The target is a NUDIX hydrolase from Pseudovibrio, or possibly one domain of it.

Target sequence: MKSALRKTEAQTWPELKRQFAALPFKKNKKGKLQILLITSRETKRWVLPKGWPMKDLSGGEAAEQEAFEEAGIRGELTEQAAGIYHYPKLRVTKEPIPCRVKVFPLEVTEMLDDWPEKDERTRKWFSVRDAVHAVDEPELKALLANWSPDED

Starting minibinder: SIEELEQILFILNNAYFELLEESRKVKGNKELKEIYEMMMMFVSKAISEVKKELEEAEEEEEKQ

Folding the sequences together gives this model.
Amino acid sequence: MKSALRKTEAQTWPELKRQFAALPFKKNKKGKLQILLITSRETKRWVLPKGWPMKDLSGGEAAEQEAFEEAGIRGELTEQAAGIYHYPKLRVTKEPIPCRVKVFPLEVTEMLDDWPEKDERTRKWFSVRDAVHAVDEPELKALLANWSPDED
Amino acid sequence: SIEELEQILFILNNAYFELLEESRKVKGNKELKEIYEMMMMFVSKAISEVKKELEEAEEEEEKQ
Repeated sequence: MKSALRKTEAQTWPELKRQFAALPFKKNKKGKLQILLITSRETKRWVLPKGWPMKDLSGGEAAEQEAFEEAGIRGELTEQAAGIYHYPKLRVTKEPIPCRVKVFPLEVTEMLDDWPEKDERTRKWFSVRDAVHAVDEPELKALLANWSPDED
Repeated sequence: SIEELEQILFILNNAYFELLEESRKVKGNKELKEIYEMMMMFVSKAISEVKKELEEAEEEEEKQ
């Protein structure tokens, strides 16, 4: 059965999908904020560790798991999100997937020398300014530029 | 509505990425690359404005 709503949906973007990301950070010896980025698998762009929702995990727990799997890091997650950004996940033969990413701060306490995606990803510490230039997403640039772990 | 604002936001983000891809294909033409980057800046500003409206709409829904 066709409906007017289904015809309208055929002319719009695909259904919005949710993802969860970690914002891995530390302060260097001079007390300046550093952010860890990783390369994406396909396009080799600098991104946050992120992924799809995981069954029985909160968004923050899913972000922690992705940080371990993709970046080889562990730390102390803040359950209050740093922010949300949107981006089009590109696909070879289909329209982009509209993604909404909720970002959770993760204070890095451990860097593993071997981790599940080590051979597929590069990881690197950036200053805030360099991280803003390195990522492609406009909303993520704004998030990184305006976020701080310090409330006081 | 929140759904409409998110759809607009995605359209703008997709336009931004299309411009980004085209700007990266430009080799040796500094003027054309600067034009793409200027268009990306305007789209980025529109994204920021729509995002502000989205955040306001989400806050109003939470009050209900």

Every structure here is a model of the target and binder together, and every binding outcome is predicted from those models rather than measured.

What does E6R+F17Y+L54M do to the starting binder? This candidate underperforms badly in silico. Binder position 6 trades a salt bridge with target R100 for contact with target L16. Y17 keeps target P88 and reaches L90, but loses D136 and E137, while position 54 still only grazes target H86. The charge reversal may be costly, though its effect isn't isolated.

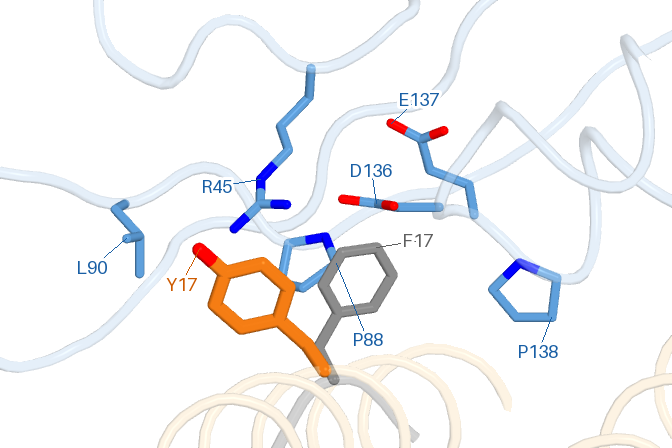
F17Y near target P88, L90 and D136, with the old side chain gray, the new one orange and target residues blue. Dashes in these pictures mark polar contacts in a single prediction; the text counts only contacts that most of the models share.

How about L9Y+F10Y+F17V? The trio is predicted to be severely damaging. In the starting design, L9 lies against target H86 and E139, and F10 nestles among target W13, P88, P96, I97 and P98. Tyrosines may fit poorly there, but the candidate can't be placed reliably, so its contacts are unknown.

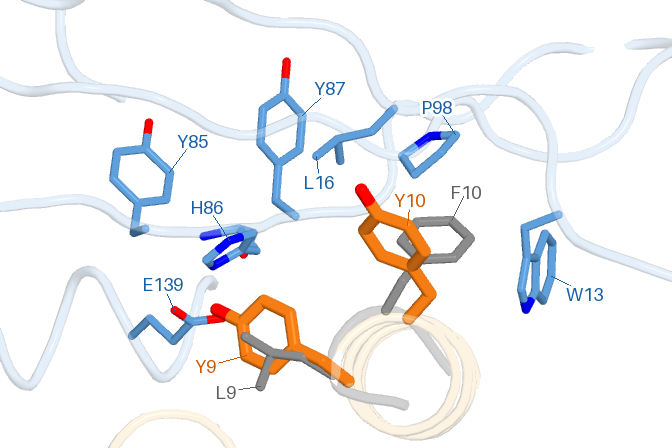
F10Y and L9Y overlaid on the starting pose, near target W13, H86 and P98.

Can the binder take F10I+N13Y? It underperforms the start by a wide margin in silico, with no dependable binding mode. Isoleucine lacks the flat ring that suits the target's prolines and tryptophan, and tyrosine replaces a small amide that hydrogen-bonds to target E139. Either could matter.

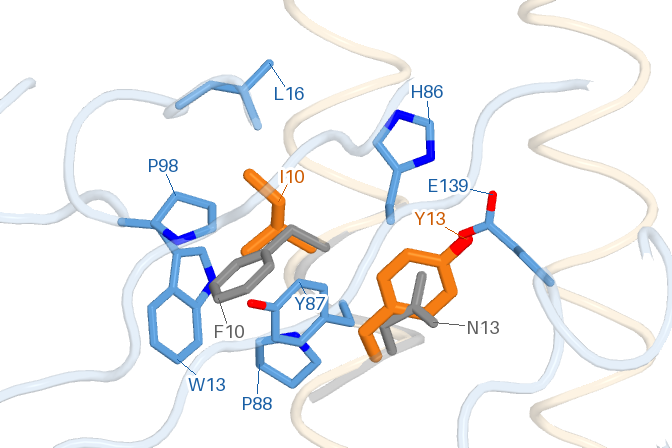
F10I and N13Y overlaid on the starting pose, near target W13, P88 and E139.

What happens with Q7R+K27P? The pair is predicted to be advantageous, and this candidate becomes the incumbent, the design that further mutations build on. Binder Q7 had no stable contact, whereas R7 lies against target W13, plausibly because arginine stacks well on aromatic rings. P27 sits in a binder loop, off the interface, and its share is unknown. Elsewhere, binder F10 gains target P14, binder N13 gains target P88, and binder E6 loses its salt bridge.

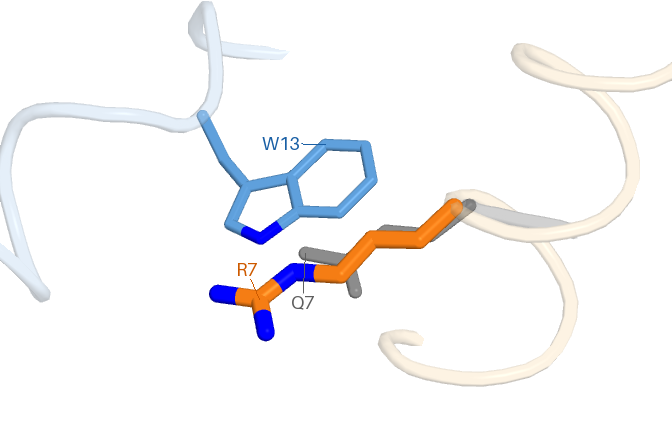
Q7R beside target W13.

Does N13D+L20I add anything? It underperforms the incumbent in silico. Binder I20 meets target D136 as leucine did, but D13 loses the hydrogen bond to target E139 and puts a negative charge beside it. Repulsion is a likely cost, even though binder E6 regains target R100.

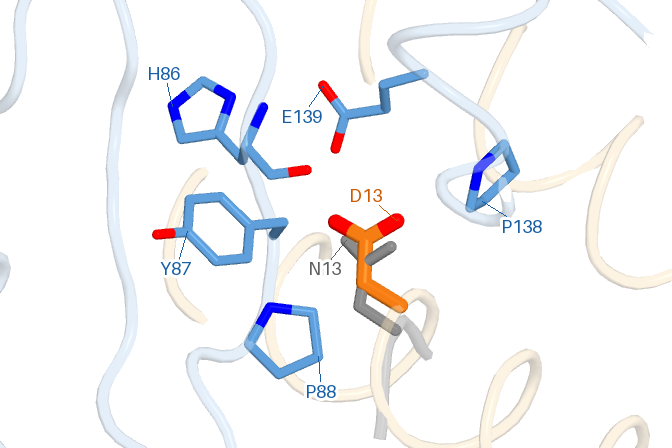
N13D beside target P88 and E139.

What about three ring-bearing replacements, F10Y+N13Y+F17H? They are predicted to be highly damaging, and the model finds no convincing placement. All three of the original binder side chains touch target P88, so the fit around that proline may be disrupted.

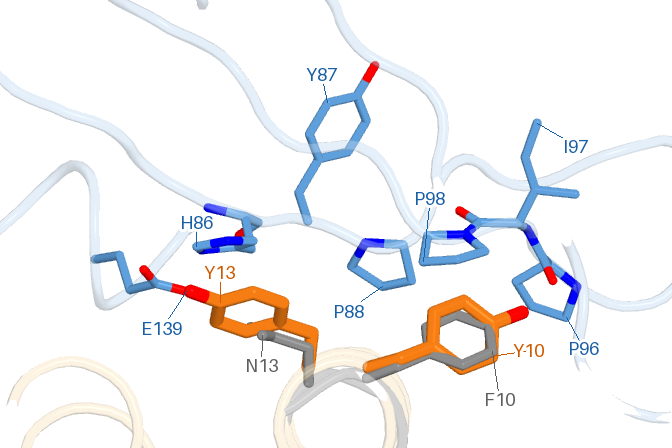
F10Y and N13Y overlaid on the incumbent's pose, near target P88, P98 and E139.

How does L5Y+L19I+K51A fare? It underperforms sharply in silico. Binder positions 5 and 19 make no lasting target contact, but K51, on the second helix, hydrogen-bonds to the backbone of target I84 and forms a salt bridge with target E139. Alanine does neither. The binder shifts, its F10 leaves target P88 and I97, and its N13 loses its hydrogen bond, suggesting that K51 is an anchor.

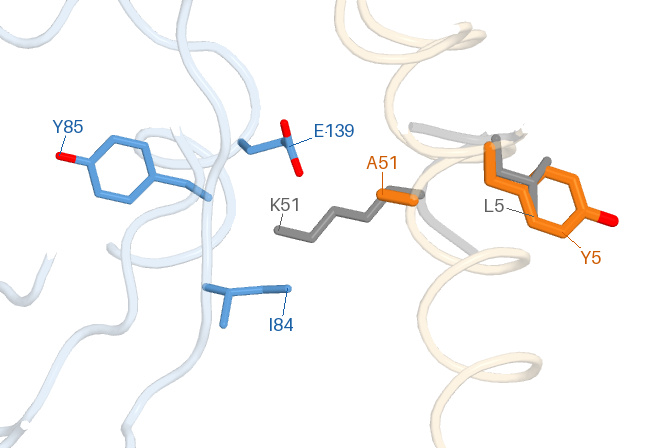
K51A and L5Y, with target I84, Y85 and E139.

Is R7M+F10E an option? The predicted damage is severe, and no trustworthy complex emerges. Glutamate brings a charge to the largely nonpolar target patch that holds binder F10, a likely mismatch, while methionine replaces the arginine resting on target W13.

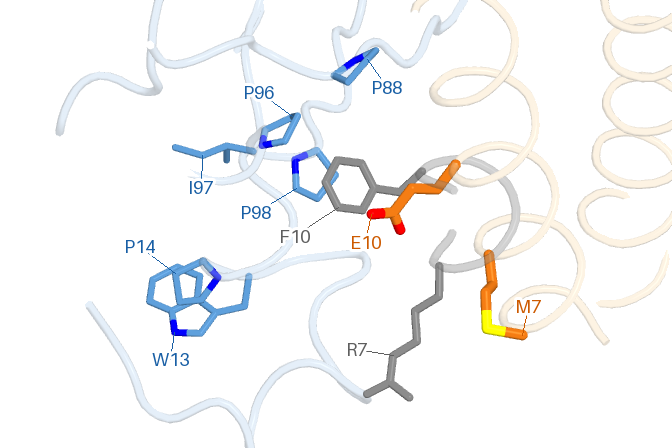
F10E and R7M near target W13, P88 and P98.

What if the second helix carries I47Y+K51E? This candidate underperforms heavily in silico and has no clear docking position. Both original residues contact target E139. Glutamate would turn an attraction into a repulsion, and tyrosine may crowd the same spot.

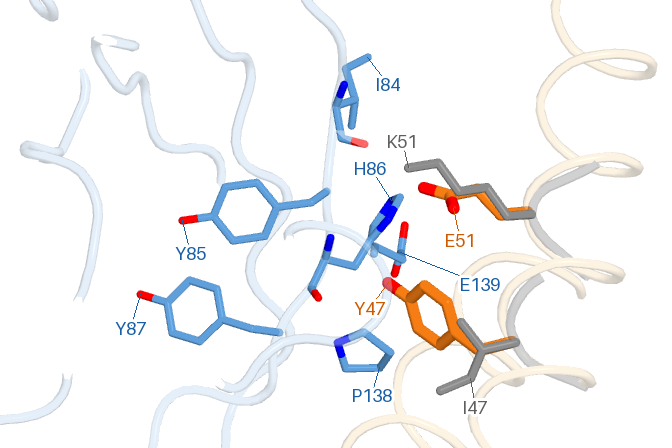
K51E and I47Y overlaid on the incumbent's pose, near target I84 and E139.

And Y16F+I47W? These mutations are predicted to be very damaging, leaving the binding mode unresolved. Binder Y16 leans on target P138 and loses only a hydroxyl. Tryptophan adds considerable bulk beside target E139, making it the likelier culprit, though neither is tested alone.

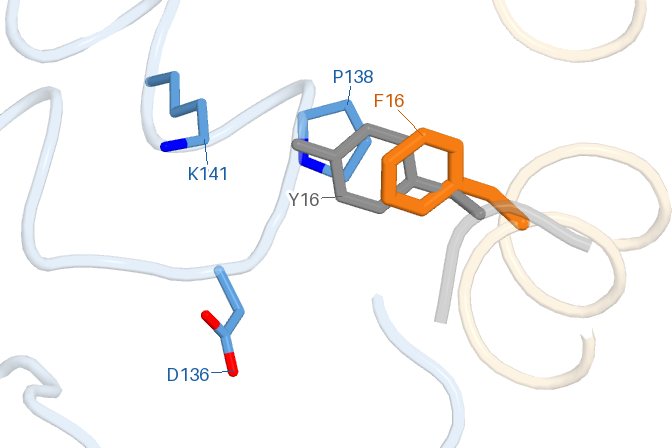
Y16F near target D136, P138 and K141.

Does S44E+K51R change the picture? It is predicted to be tolerated, finishing about level, so the incumbent stays. Binder R51 reproduces lysine's hydrogen bond to target I84 and salt bridge with target E139. Binder E44 makes fuller contact with target P138 than serine did, without evident net benefit.

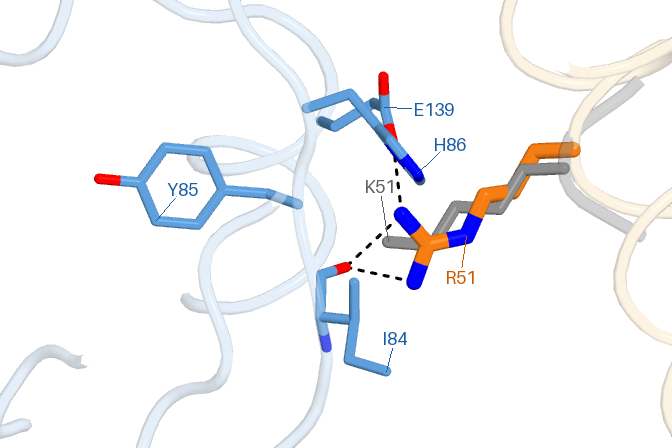
K51R beside target I84 and E139.

Where does I11V+I47M+K51Y land? It underperforms greatly in silico, with an uncertain pose. Tyrosine cannot supply the positive charge that pairs with target E139. The shorter valine by target W13 and the more flexible methionine at binder position 47 may add to the loss.

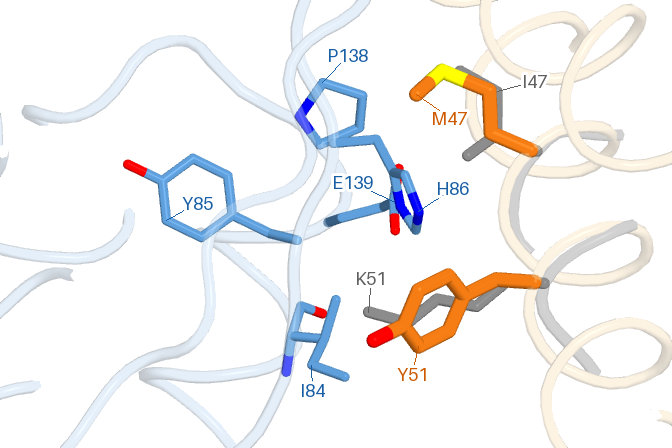
K51Y and I47M overlaid on the incumbent's pose, near target I84, P138 and E139.

What comes of L9E+F10L+E58G? The set is predicted to be strongly damaging. Its contacts can't be read with confidence, but it puts a charge where leucine met target H86, removes the binder's F10 ring, and eliminates a salt bridge between binder E58 and target R100. Glycine may also loosen the helix.

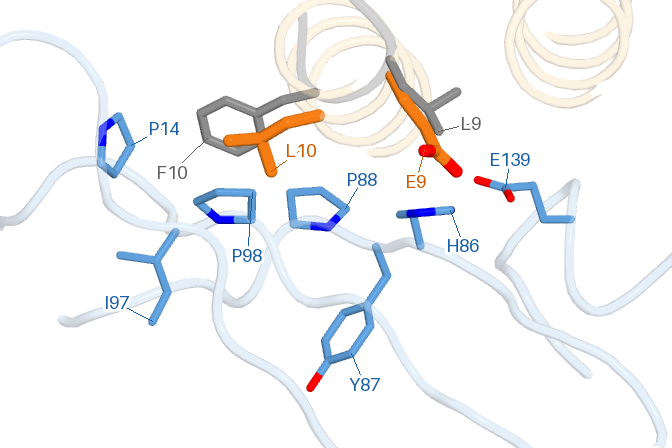
F10L and L9E overlaid on the incumbent's pose, near target H86, P88 and E139.

Could the first helix accept L9A+Y16M+F17L? The result underperforms by a long way in silico and fails to settle on the target. Alanine shortens the side chain facing target H86, and the other mutations remove rings from target P138 and P88, perhaps sacrificing too much packing at once.

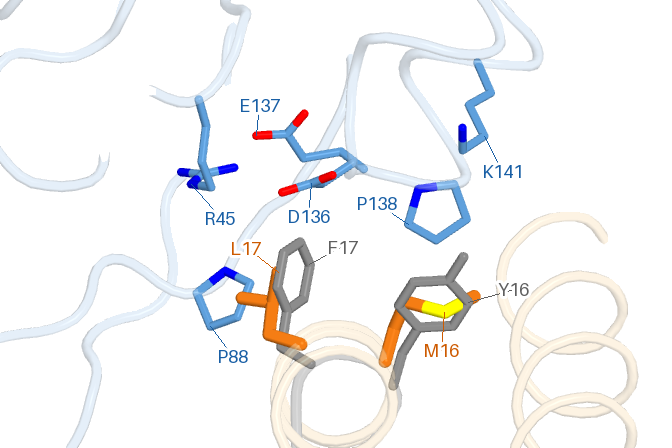
F17L and Y16M overlaid on the incumbent's pose, near target P88, D136 and P138.

What is the effect of R7S+L9M+L54W? It is predicted to be seriously damaging, which the contacts don't readily explain. Binder S7 still meets target W13, M9 still meets target H86, and W54 gains packing against target I84 and H86. The visible loss is modest: binder N13 no longer rests on target P88.

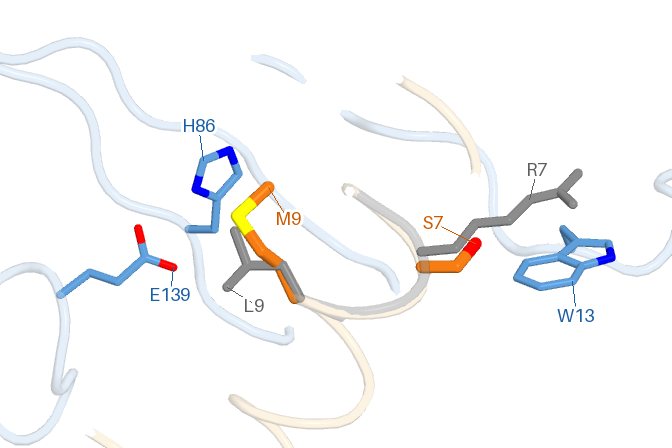
L9M and R7S near target W13, H86 and E139.

How does F17K+S44A+K51R compare? It outperforms the incumbent in silico and takes its place. Binder K17 keeps target P88 and exchanges D136 and E137 for L90, presumably using lysine's hydrocarbon stem. R51 preserves both polar links, and A44, like serine, only brushes target P138. Binder N14 and R24 gain packing against target P88 and R45, respectively. No single mutation earns the credit, and since Y17 also reached target L90, that contact alone seems insufficient.

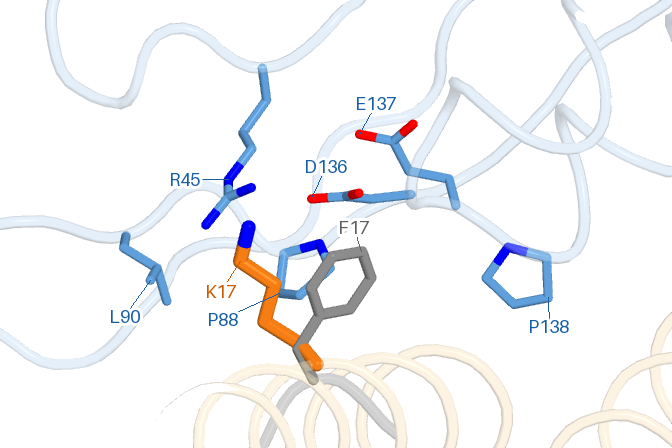
F17K near target P88, L90, D136 and E137.

What does M38A+S48L bring? The pair is predicted to be tolerated, with no clear gain, and isn't carried forward. Binder position 38 stays off the interface. L48 makes a new contact with target E139, but binder L9 and N13 lose theirs with that residue. Binder A44 gains target P138 and binder E58 pairs with target R100, so gains and losses may cancel.

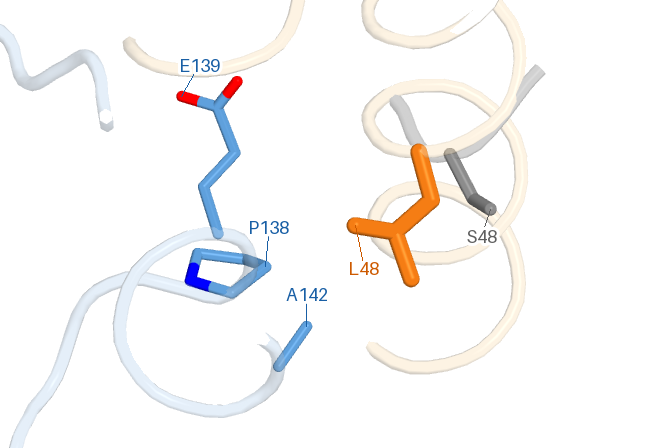
S48L near target P138, E139 and A142.

How does the binder respond to R7M+I47F? It underperforms drastically in silico, and its placement is unreliable. Binder I47 fits against target P138 and E139, where a ring may be too large, although losing arginine at target W13 could also be responsible.

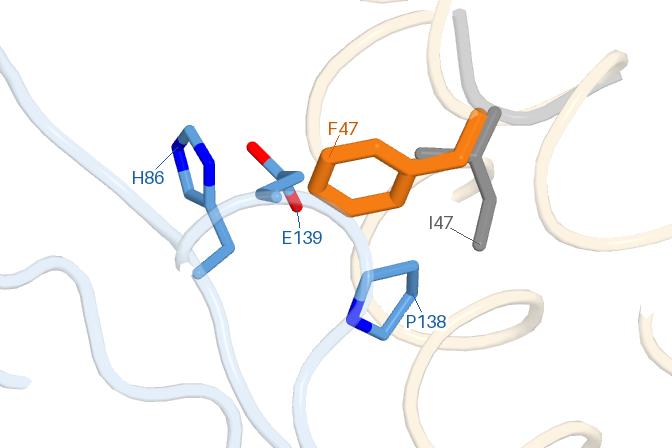
I47F overlaid on the incumbent's pose, near target H86, P138 and E139.

The best design overall carries Q7R+F17K+K27P+S44A+K51R. It outperforms the start in silico, and its interface is modeled with confidence.

Final sequence: SIEELERILFILNNAYKELLEESRKVPGNKELKEIYEMMMMFVAKAISEVRKELEEAEEEEEKQ

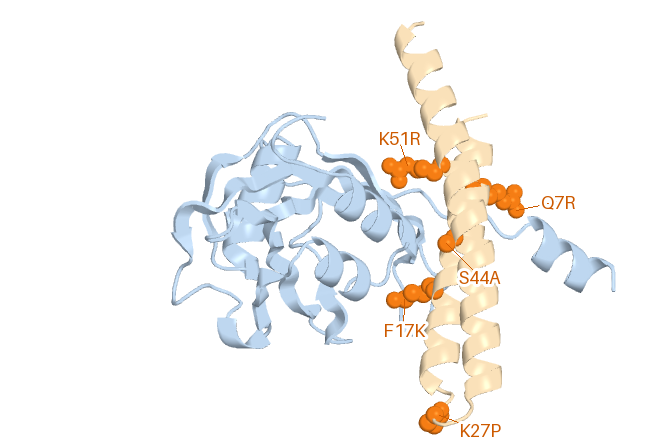
The final complex, with the target pale blue, the binder pale orange and side chains that differ from the start as orange spheres.

So what does this target want? On the binder's first helix, the predictions favor phenylalanine at 10 for the patch around target W13, P88 and P98, arginine at 7 against target W13, and a small, neutral hydrogen-bond donor, asparagine, at 13 for target E139. Position 17 need not be aromatic, since lysine serves against target P88 and L90. The favored design also keeps L9 against target H86, Y16 against target P138, and L20 and R24 at target D136.

On the second helix, the predictions favor a compact hydrophobic isoleucine at 47, and lysine or arginine at 51 to link the target's I84 backbone and E139.

They argue against acids at binder positions 9, 13 and 51, all near target E139, as well as rings at 47, an uncharged 51 and replacing F10. Because every candidate combines mutations, these preferences are inferences from recurring patterns.